# Side-chain and backbone recognition in a nanobody designed against HicB

A protein surface that mixes hydrophobic side chains with acidic groups and exposed backbone poses a double problem: a binder must cover the nonpolar atoms without stranding the polar ones away from water or a hydrogen-bonding partner. The site considered here, on the antitoxin HicB from Bartonella, is such a surface, built from strands, a loop and an adjoining helix.

The target sequence is: MKYALKFIRDDNDTLLVICKDFQEFITYGNDEKEALENAKNALLTVIMGRFQDREVVSFGVRDTAYPFVEVSSLVTLKIAIHNAMVEKDLRKADLVRLLKLHPIQIDRLLDLNHATKLDALESTLIALGKEITINVQNAA

The starting nanobody is: QLQLVESGGGLVQAGGSLRLSCTASGSPKLMGWFRQGPGKEREFVALIYLRKGSIYYVDSVKGRFTISRDNAKNTLYLQMNSLKSEDTAVYYCAAGGGAHFYLKYWGKGTRVTVSS

Co-folded model of the target and the binder:
């Protein structure tokens, strides 16, 4: 899943980076390589901030023109869990009861830096009334 | 916690000028202006990175708007000249929380209305 970026140059050829999907997203770089690297970190920070604030996170798109940043399938599934909770007005405590898991395990489900196992992500989405469909295509 | 208070909004005729102010309760390294027009999403207007002195503008305001800062007063300014009806919006001051990844602090906004 890809998120489109916009580069804005100043008079010194440094780049401001904004993202239309997240108003709070802002970063910069001294060149395009640094700007893209900082944008990857900024995107995860913004998404985690939205998780903490219980705000909907728009999904990225499959294809968009450069420049963009991409999130992994793991992050995409955690966004799906979060958005389903917001949609149903559910909090972490509700998931503790629904899934019969320890609060620490629920915290890890919503931690973008935690490598949650796929079966745990799938079980959580099923409990939230969601279904995962997987499509694998040739890169060419 | 950083507090941001905007002022200077009002009603002005097209072609006129306004100066917006934003006073910060601390010394953020990153400050900027955003705006939200009627029925539109909030959009970037201008931003200053204080450590490097870098200044950025959205293309639609270049040459008409000037961002500046009084470091002694922790006050950010937006001088808006040659105002157009499409500049009508609530203008928000925003500041970073210490890293260049996130605008953590937002003011409540000041309304600018440009009439023809």
């Amino acid at each position: 899943m890809k998120y489109a970026l916009k580069f804005i140059r100043d008079d010194n050829d440094t780049l401001l980076v904004i993202c239309k999907d997240f108003q709070e997203f802002i970063t910069y770089g001294n060149d395009e390589k640094e700007a893209l690297e900082n944008a990857k970190n900024a995107l995860l920070t913004v998404i985690m901030g939205r998780f903490q604030d219980r705000e909907v996170v728009s999904f990225g798109v499959r294809d968009t023109a450069y420049p963009f940043v991409e999130v992994s399938s793991l992050v995409t599934l955690k966004i799906a869990i979060h958005n389903a909770m917001v949609e149903k007005d559910l909090r972490k405590a509700d998931l503790v009861r629904l899934l019969k898991l320890h609060p620490i395990q629920i915290d890890r489900l919503l931690d973008l830096n935690h490598a949650t196992k796929l079966d745990a992500l799938e079980s959580t989405l099923i409990a939230l009334g969601k279904e995962i469909t997987i499509n694998v295509q040739n890169a060419a | 916690q950083l507090q941001l208070v905007e002022s200077g909004g009002g009603l002005v005729q097209a072609g006129g000028s306004l100066r917006l102010s934003c006073t910060a309760s601390g010394s953020p390294k990153l400050m900027g202006w955003f705006r939200q027009g009627p029925g539109k999403e909030r959009e970037f207007v201008a931003l200053i990175y204080l450590r490097k002195g870098s200044i950025y503008y959205v293309d639609s305001v270049k040459g008409r708007f000037t961002i500046s800062r009084d470091n002694a007063k922790n006050t950010l300014y937006l001088q808006m000249n040659s105002l157009k009806s499409e500049d009508t919006a609530v203008y928000y001051c925003a500041a970073g929380g210490g890293a260049h990844f996130y605008l953590k602090y937002w003011g409540k906004g000041t309304r600018v209305t440009v009439s023809s």

Residues are numbered sequentially along each chain, without an antibody numbering scheme. All structures and outcomes are computed, so each verdict reflects a predicted interface and no laboratory measurement.

In the starting model, the nanobody's second complementarity-determining region (CDR2) and its flanking framework lie across the target's strands, while CDR3 reaches the target's Gln23–Ile26 loop and the helix. Each mutant is made from the current lead, the best design so far, and compared with it.

## 1. Y102H/L103Y

The CDR3 double mutation Y102H/L103Y is computed to be highly unfavorable. In the current lead, Tyr102 rests on Val46 of the target helix, while Leu103 lies against target Ile26 and forms a backbone-to-backbone hydrogen bond with target Glu24. The mutant cannot be placed reliably on HicB, so its contacts are unknown. Both mutations bring polar groups toward aliphatic surface, a plausible cost, but their effects cannot be separated.

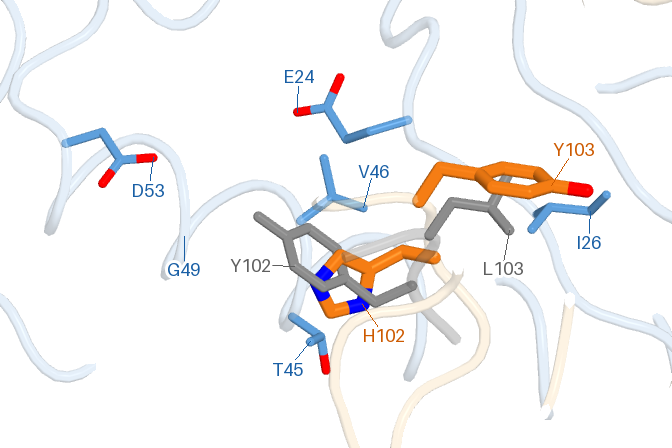
Y102H/L103Y is shown near target Glu24, Ile26, Thr45 and Val46, with old side chains in gray, new ones in orange and target residues in blue. Throughout, dashed lines are the polar contacts of just the one model drawn; the discussion ignores those that don't recur across predictions.

## 2. L103N

On its own, L103N is predicted to diminish binding. Asn103 only grazes target Glu24, having lost both the backbone hydrogen bond to that residue and the packing against target Ile26. A new salt bridge between binder Lys104 and target Asp53 does not make up the difference. Asparagine is close to leucine in shape but polar, which suggests that nonpolar contact helps seat this part of CDR3.

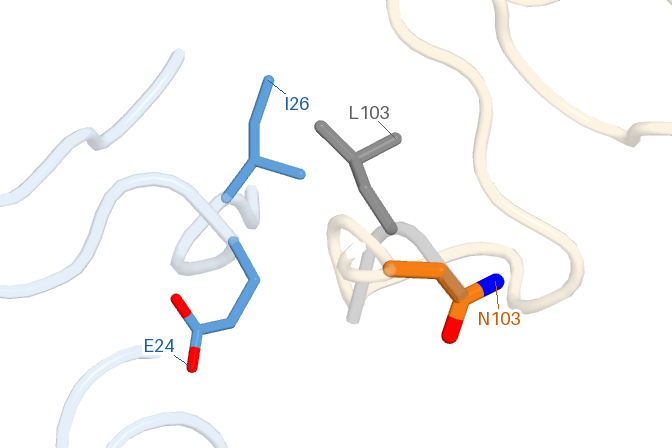
The L103N mutation is shown beside target Glu24 and Ile26.

## 3. L47H

With L47H, in the strand leading into CDR2, the modelled interface deteriorates sharply. Binder Leu47 ordinarily sits against target Ile26, and the histidine mutant yields no trustworthy arrangement of the complex. An imidazole ring is probably a poor substitute here, because its nitrogens need hydrogen-bonding partners that an isoleucine side chain cannot supply.

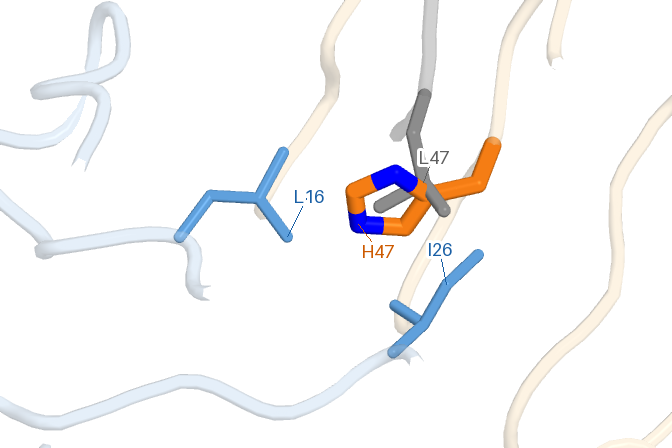
L47H is drawn with target Leu16 and Ile26.

## 4. K52W

The CDR2 mutation K52W is predicted to be harmless but brings no advantage, and it is not retained. Binder Lys52 lies along target Tyr28 and hydrogen-bonds to target Asn30. Tryptophan keeps the tyrosine contact and gives up the hydrogen bond. Either that bond is worth little or the larger ring compensates for its loss.

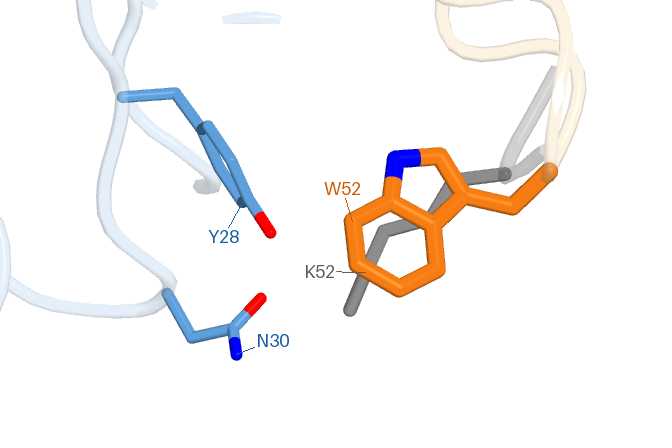
K52W appears alongside target Tyr28 and Asn30.

## 5. Y56H

The Y56H mutant, altered in the strand leaving CDR2, is expected to be a weaker binder. Tyr56 covers target Asp10 and Leu16 and hydrogen-bonds to target Thr14. Histidine still touches Asp10 and Thr14 but loses the hydrogen bond and the Leu16 contact, and binder Lys52 comes away from target Tyr28. The smaller, more polar ring seems unable to span the polar and nonpolar parts of this patch.

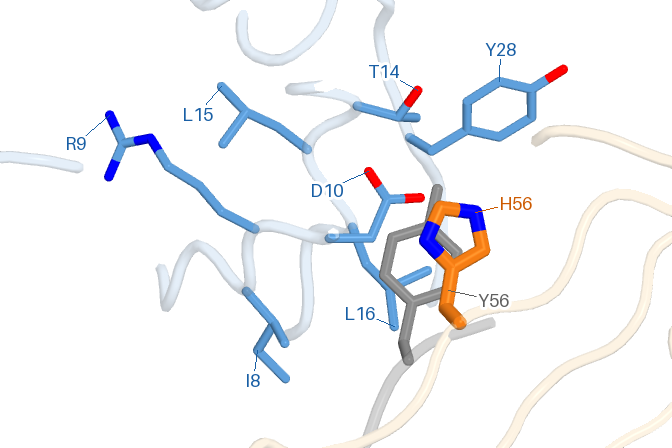
Y56H is shown among target residues including Asp10, Thr14, Leu16 and Tyr28.

## 6. F101G

Removing a CDR3 side chain through F101G is predicted to boost binding greatly. Phe101 leans on Asn38, Asn41 and Ala42 of the target helix, whereas Gly101 forms a main-chain hydrogen bond with the backbone of target Ile26. Elsewhere, binder Leu30 gains contact with Ile26, and binder Tyr49 with target Leu16. The packing of binder Arg42 on target Gln23 is lost, as is the hydrogen bond from binder Lys52 to target Asn30.

A reasonable inference is that the phenyl ring holds CDR3 away from the target backbone, and that glycine, small and flexible, lets the chains pair. The F101G mutant becomes the current lead.

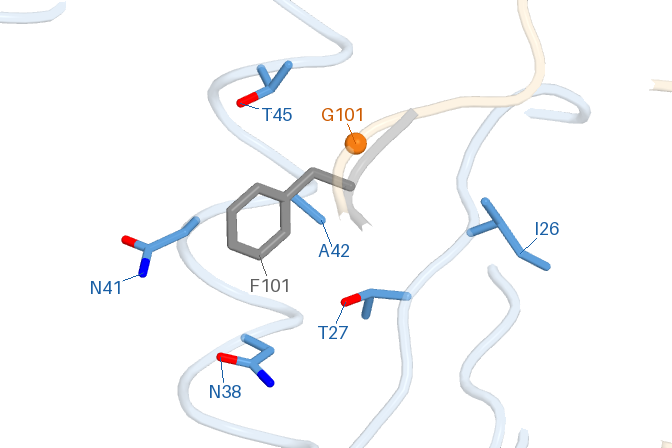
F101G is drawn with target Ile26, Thr27, Asn38, Asn41, Ala42 and Thr45.

## 7. K52R/Y102R

The modelled interface improves with K52R/Y102R. Arg52 keeps the contact with target Tyr28 and restores a hydrogen bond to target Asn30. Binder Tyr102, which in the Gly101 background touches target Glu24 and Thr45, gives way to an arginine that stays on Glu24 and forms a salt bridge with target Asp53. Positive charge plausibly suits these acidic neighbours, although neither mutation can be credited separately. Both are carried forward with Gly101.

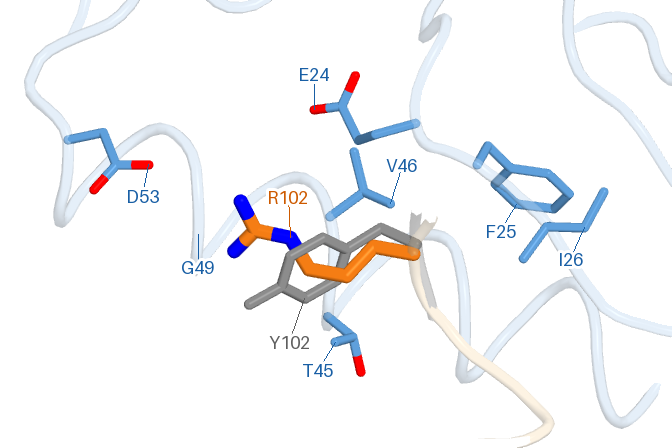
The Y102R mutation is shown with target residues including Glu24, Thr45 and Asp53.

## 8. R102W/L103H

R102W/L103H, which places two aromatic side chains in CDR3, is predicted to be very harmful. No dependable model of the bound mutant emerges. Tryptophan cannot reproduce the salt bridge from Arg102 to target Asp53, and histidine replaces a leucine that fits against target Glu24 and Ile26. The L103N result makes the loss of leucine a likely contributor, but the bulk of tryptophan may matter too.

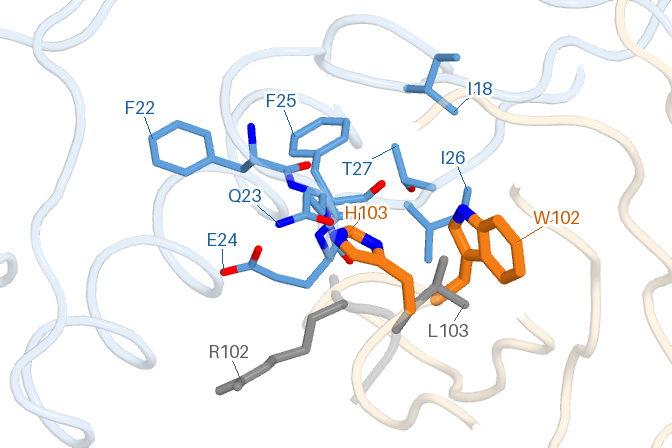
R102W/L103H is laid onto the earlier design's pose, near target Ile18 and Phe22 through Thr27.

## 9. Y56F/L103F

Introducing two phenylalanines, Y56F/L103F, is computed to be strongly unfavorable. In the current lead, Tyr56 spreads over target Ile8, Arg9, Asp10, Leu15 and Leu16 and hydrogen-bonds to Thr14. Phe56, lacking the hydroxyl, loses that bond and touches only Asp10, Thr14 and Leu16. Phe103 preserves the backbone bond to target Glu24 and the contact with target Ile26, but no longer packs against Glu24.

Binder Phe44 also parts from target Ile18, and binder Arg52 loses its bond to target Asn30. Two conservative substitutions thus appear to loosen the fit widely, with the share of each unresolved.

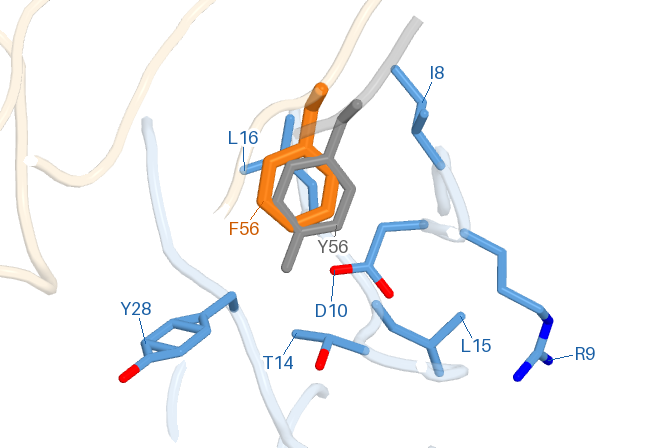
Y56F is shown against target Ile8, Arg9, Asp10, Thr14, Leu15, Leu16 and Tyr28.

## 10. Y49N/R52D

The CDR2 mutant Y49N/R52D is expected to be a much weaker binder. Tyr49 touches both Leu16 and Tyr28 of the target, but Asn49 reaches only Tyr28. Asp52 makes no persistent contact, where arginine engages target Tyr28 and Asn30. Binder Tyr56 also loses target Arg9 and Leu15, although binder His100 gains target Asn38. Shorter side chains probably leave the strands poorly covered, and a carboxylate may be unwelcome near target Asp10. Either mutation could dominate.

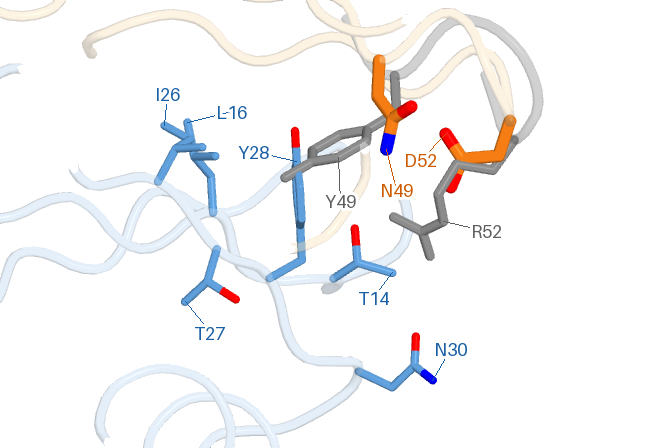
Y49N/R52D is drawn with target residues including Leu16, Tyr28 and Asn30.

## 11. Y56G

Y56G is predicted to diminish binding severely. The broad footprint of the tyrosine and its bond to target Thr14 shrink to glancing contact with target Asp10 and Leu16. Neighbouring binder residues find new partners: Arg52 exchanges its bond to target Asn30 for a salt bridge with Asp10, Ser54 meets target Asn12, and Ile55 pairs its backbone with that of target Asp11. Binder Phe44, however, loses Leu16. As at position 101, glycine comes with a new backbone bond, but here the ring it replaces seems far more valuable.

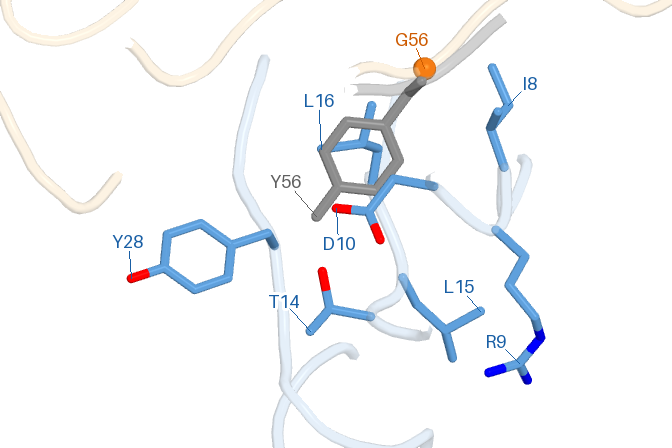
Y56G appears with target residues including Ile8, Asp10, Thr14 and Leu16.

## 12. R102P

In CDR3, R102P is predicted to be helpful. Proline keeps the contact with target Glu24 and forfeits the salt bridge to target Asp53, while binder His100 gains packing against target Asn38. These contacts alone do not readily explain the gain. Proline restricts backbone rotation and may steady the loop between Gly101 and Leu103, both of which hydrogen-bond to the target's main chain. Pro102 joins Arg52 and Gly101 in the current lead.

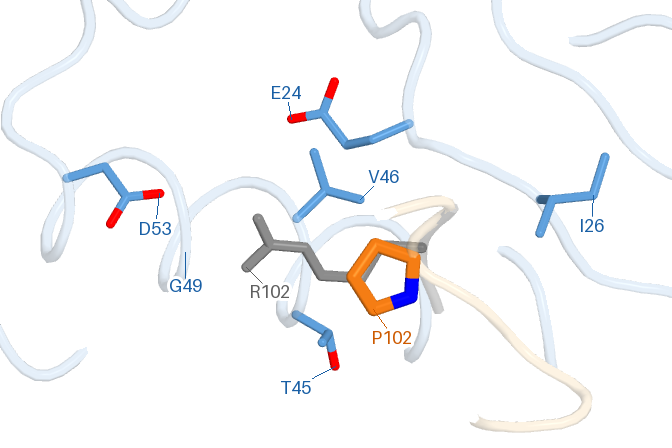
R102P is shown near target Glu24, Ile26, Thr45, Val46, Gly49 and Asp53.

## 13. S54R

The CDR2 mutation S54R is computed to be neutral. Ser54 only brushes target Asp10, whereas Arg54 lies against target Tyr28 and hydrogen-bonds to both it and target Asn30. Binder Arg52 meanwhile loses its own contact with Tyr28, so one arginine may simply be displacing the other. The current lead keeps serine.

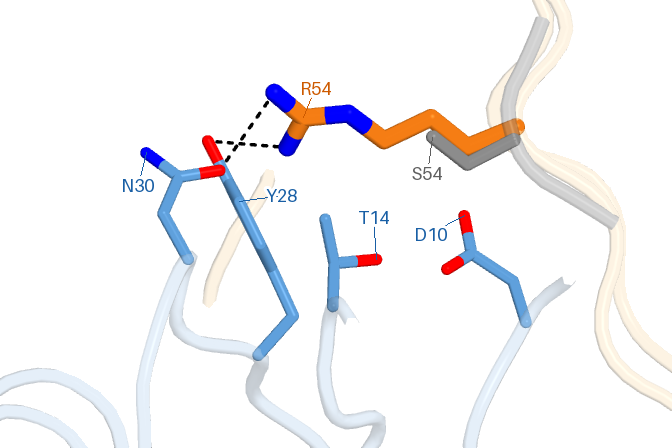
S54R is drawn with target Asp10, Thr14, Tyr28 and Asn30.

## 14. R52L

R52L leaves predicted binding essentially unchanged. In the Pro102 background, Arg52 rests on target Tyr28 without bonding to target Asn30, and leucine makes the same contact. Together with K52W, this suggests that the position needs enough nonpolar surface to meet the tyrosine ring, with positive charge optional. Arginine stays in the current lead.

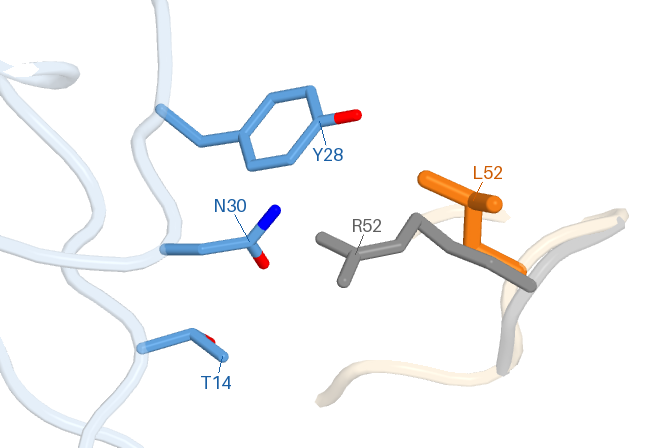
R52L is shown beside target Thr14, Tyr28 and Asn30.

## 15. L103T

With L103T, the modelled interface deteriorates greatly. Threonine retains the backbone bond to target Glu24 and still touches target Ile26, but the packing against Glu24 disappears. Further off, binder Leu30 separates from Ile26, binder Leu47 separates from target Leu16, and binder Arg42 loses a hydrogen bond to target Gln23. The backbone bond is apparently insufficient alone, and the longer, wholly nonpolar leucine may help set how the entire nanobody sits.

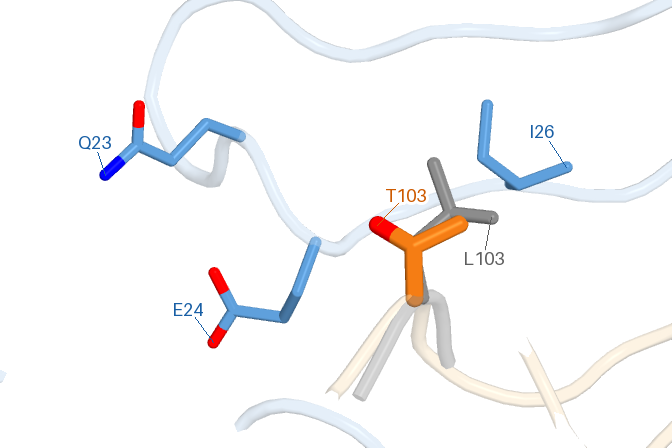
L103T appears with target Gln23, Glu24 and Ile26.

## 16. Y56N/P102K

The combination Y56N/P102K is predicted to be highly harmful. It replaces the tyrosine that covers the target strands around Thr14 and Leu16, along with the proline next to target Glu24, and the resulting complex is too uncertain for contacts to be assigned. The single mutants at position 56 point to the missing tyrosine as a probable cause, though a contribution from lysine cannot be excluded.

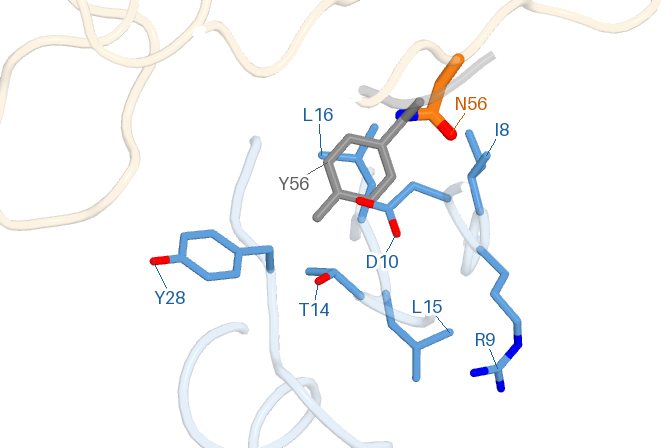
Y56N is shown among target residues including Ile8, Asp10, Thr14 and Leu16.

## What HicB asks of a binder

The best design in the series is mutant 12, which differs from the start by K52R/F101G/Y102P. Its interface is modelled with confidence, and it is expected to be a much stronger binder than the starting nanobody.

Its sequence is: QLQLVESGGGLVQAGGSLRLSCTASGSPKLMGWFRQGPGKEREFVALIYLRRGSIYYVDSVKGRFTISRDNAKNTLYLQMNSLKSEDTAVYYCAAGGGAHGPLKYWGKGTRVTVSS

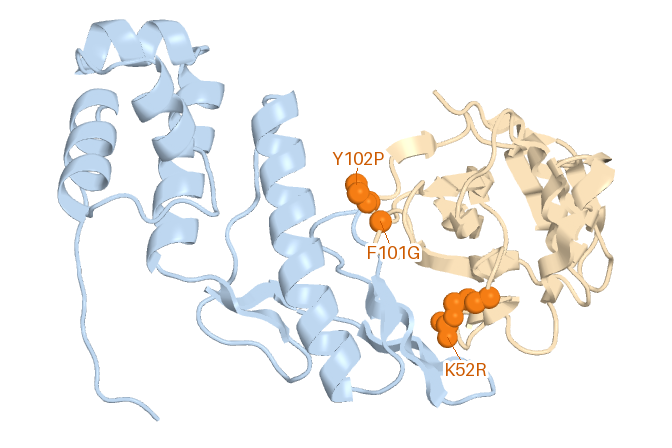
The whole final complex is shown with the target in pale blue, the binder in pale orange and the side chains that differ from the start as orange spheres.

Along the target loop, the predictions favor backbone pairing supported by aliphatic packing. Binder Gly101 and Leu103 hydrogen-bond to the main chain of target Ile26 and Glu24, respectively, with proline preferred to arginine between them, while binder Leu30, Leu47 and Leu103 gather around Ile26. On the strands, they favor tyrosine at binder position 56, where it combines broad packing with a hydrogen bond to target Thr14. Binder Phe44 on target Ile8, Leu16 and Ile18, Tyr49 on target Tyr28, His100 at target Thr27, and Arg42 and Trp106 at target Gln23 extend the interface, although none is tested alone.

Binder position 52 is more permissive, accepting lysine, arginine, leucine or tryptophan against target Tyr28, and position 54 takes serine or arginine. The predictions argue against a bulky phenylalanine at 101, histidine at 47, smaller residues at 56 and polar residues at 103. On the weaker evidence of double mutants, they also disfavor aromatic rings at 103 and short polar side chains at 49 and 52 together.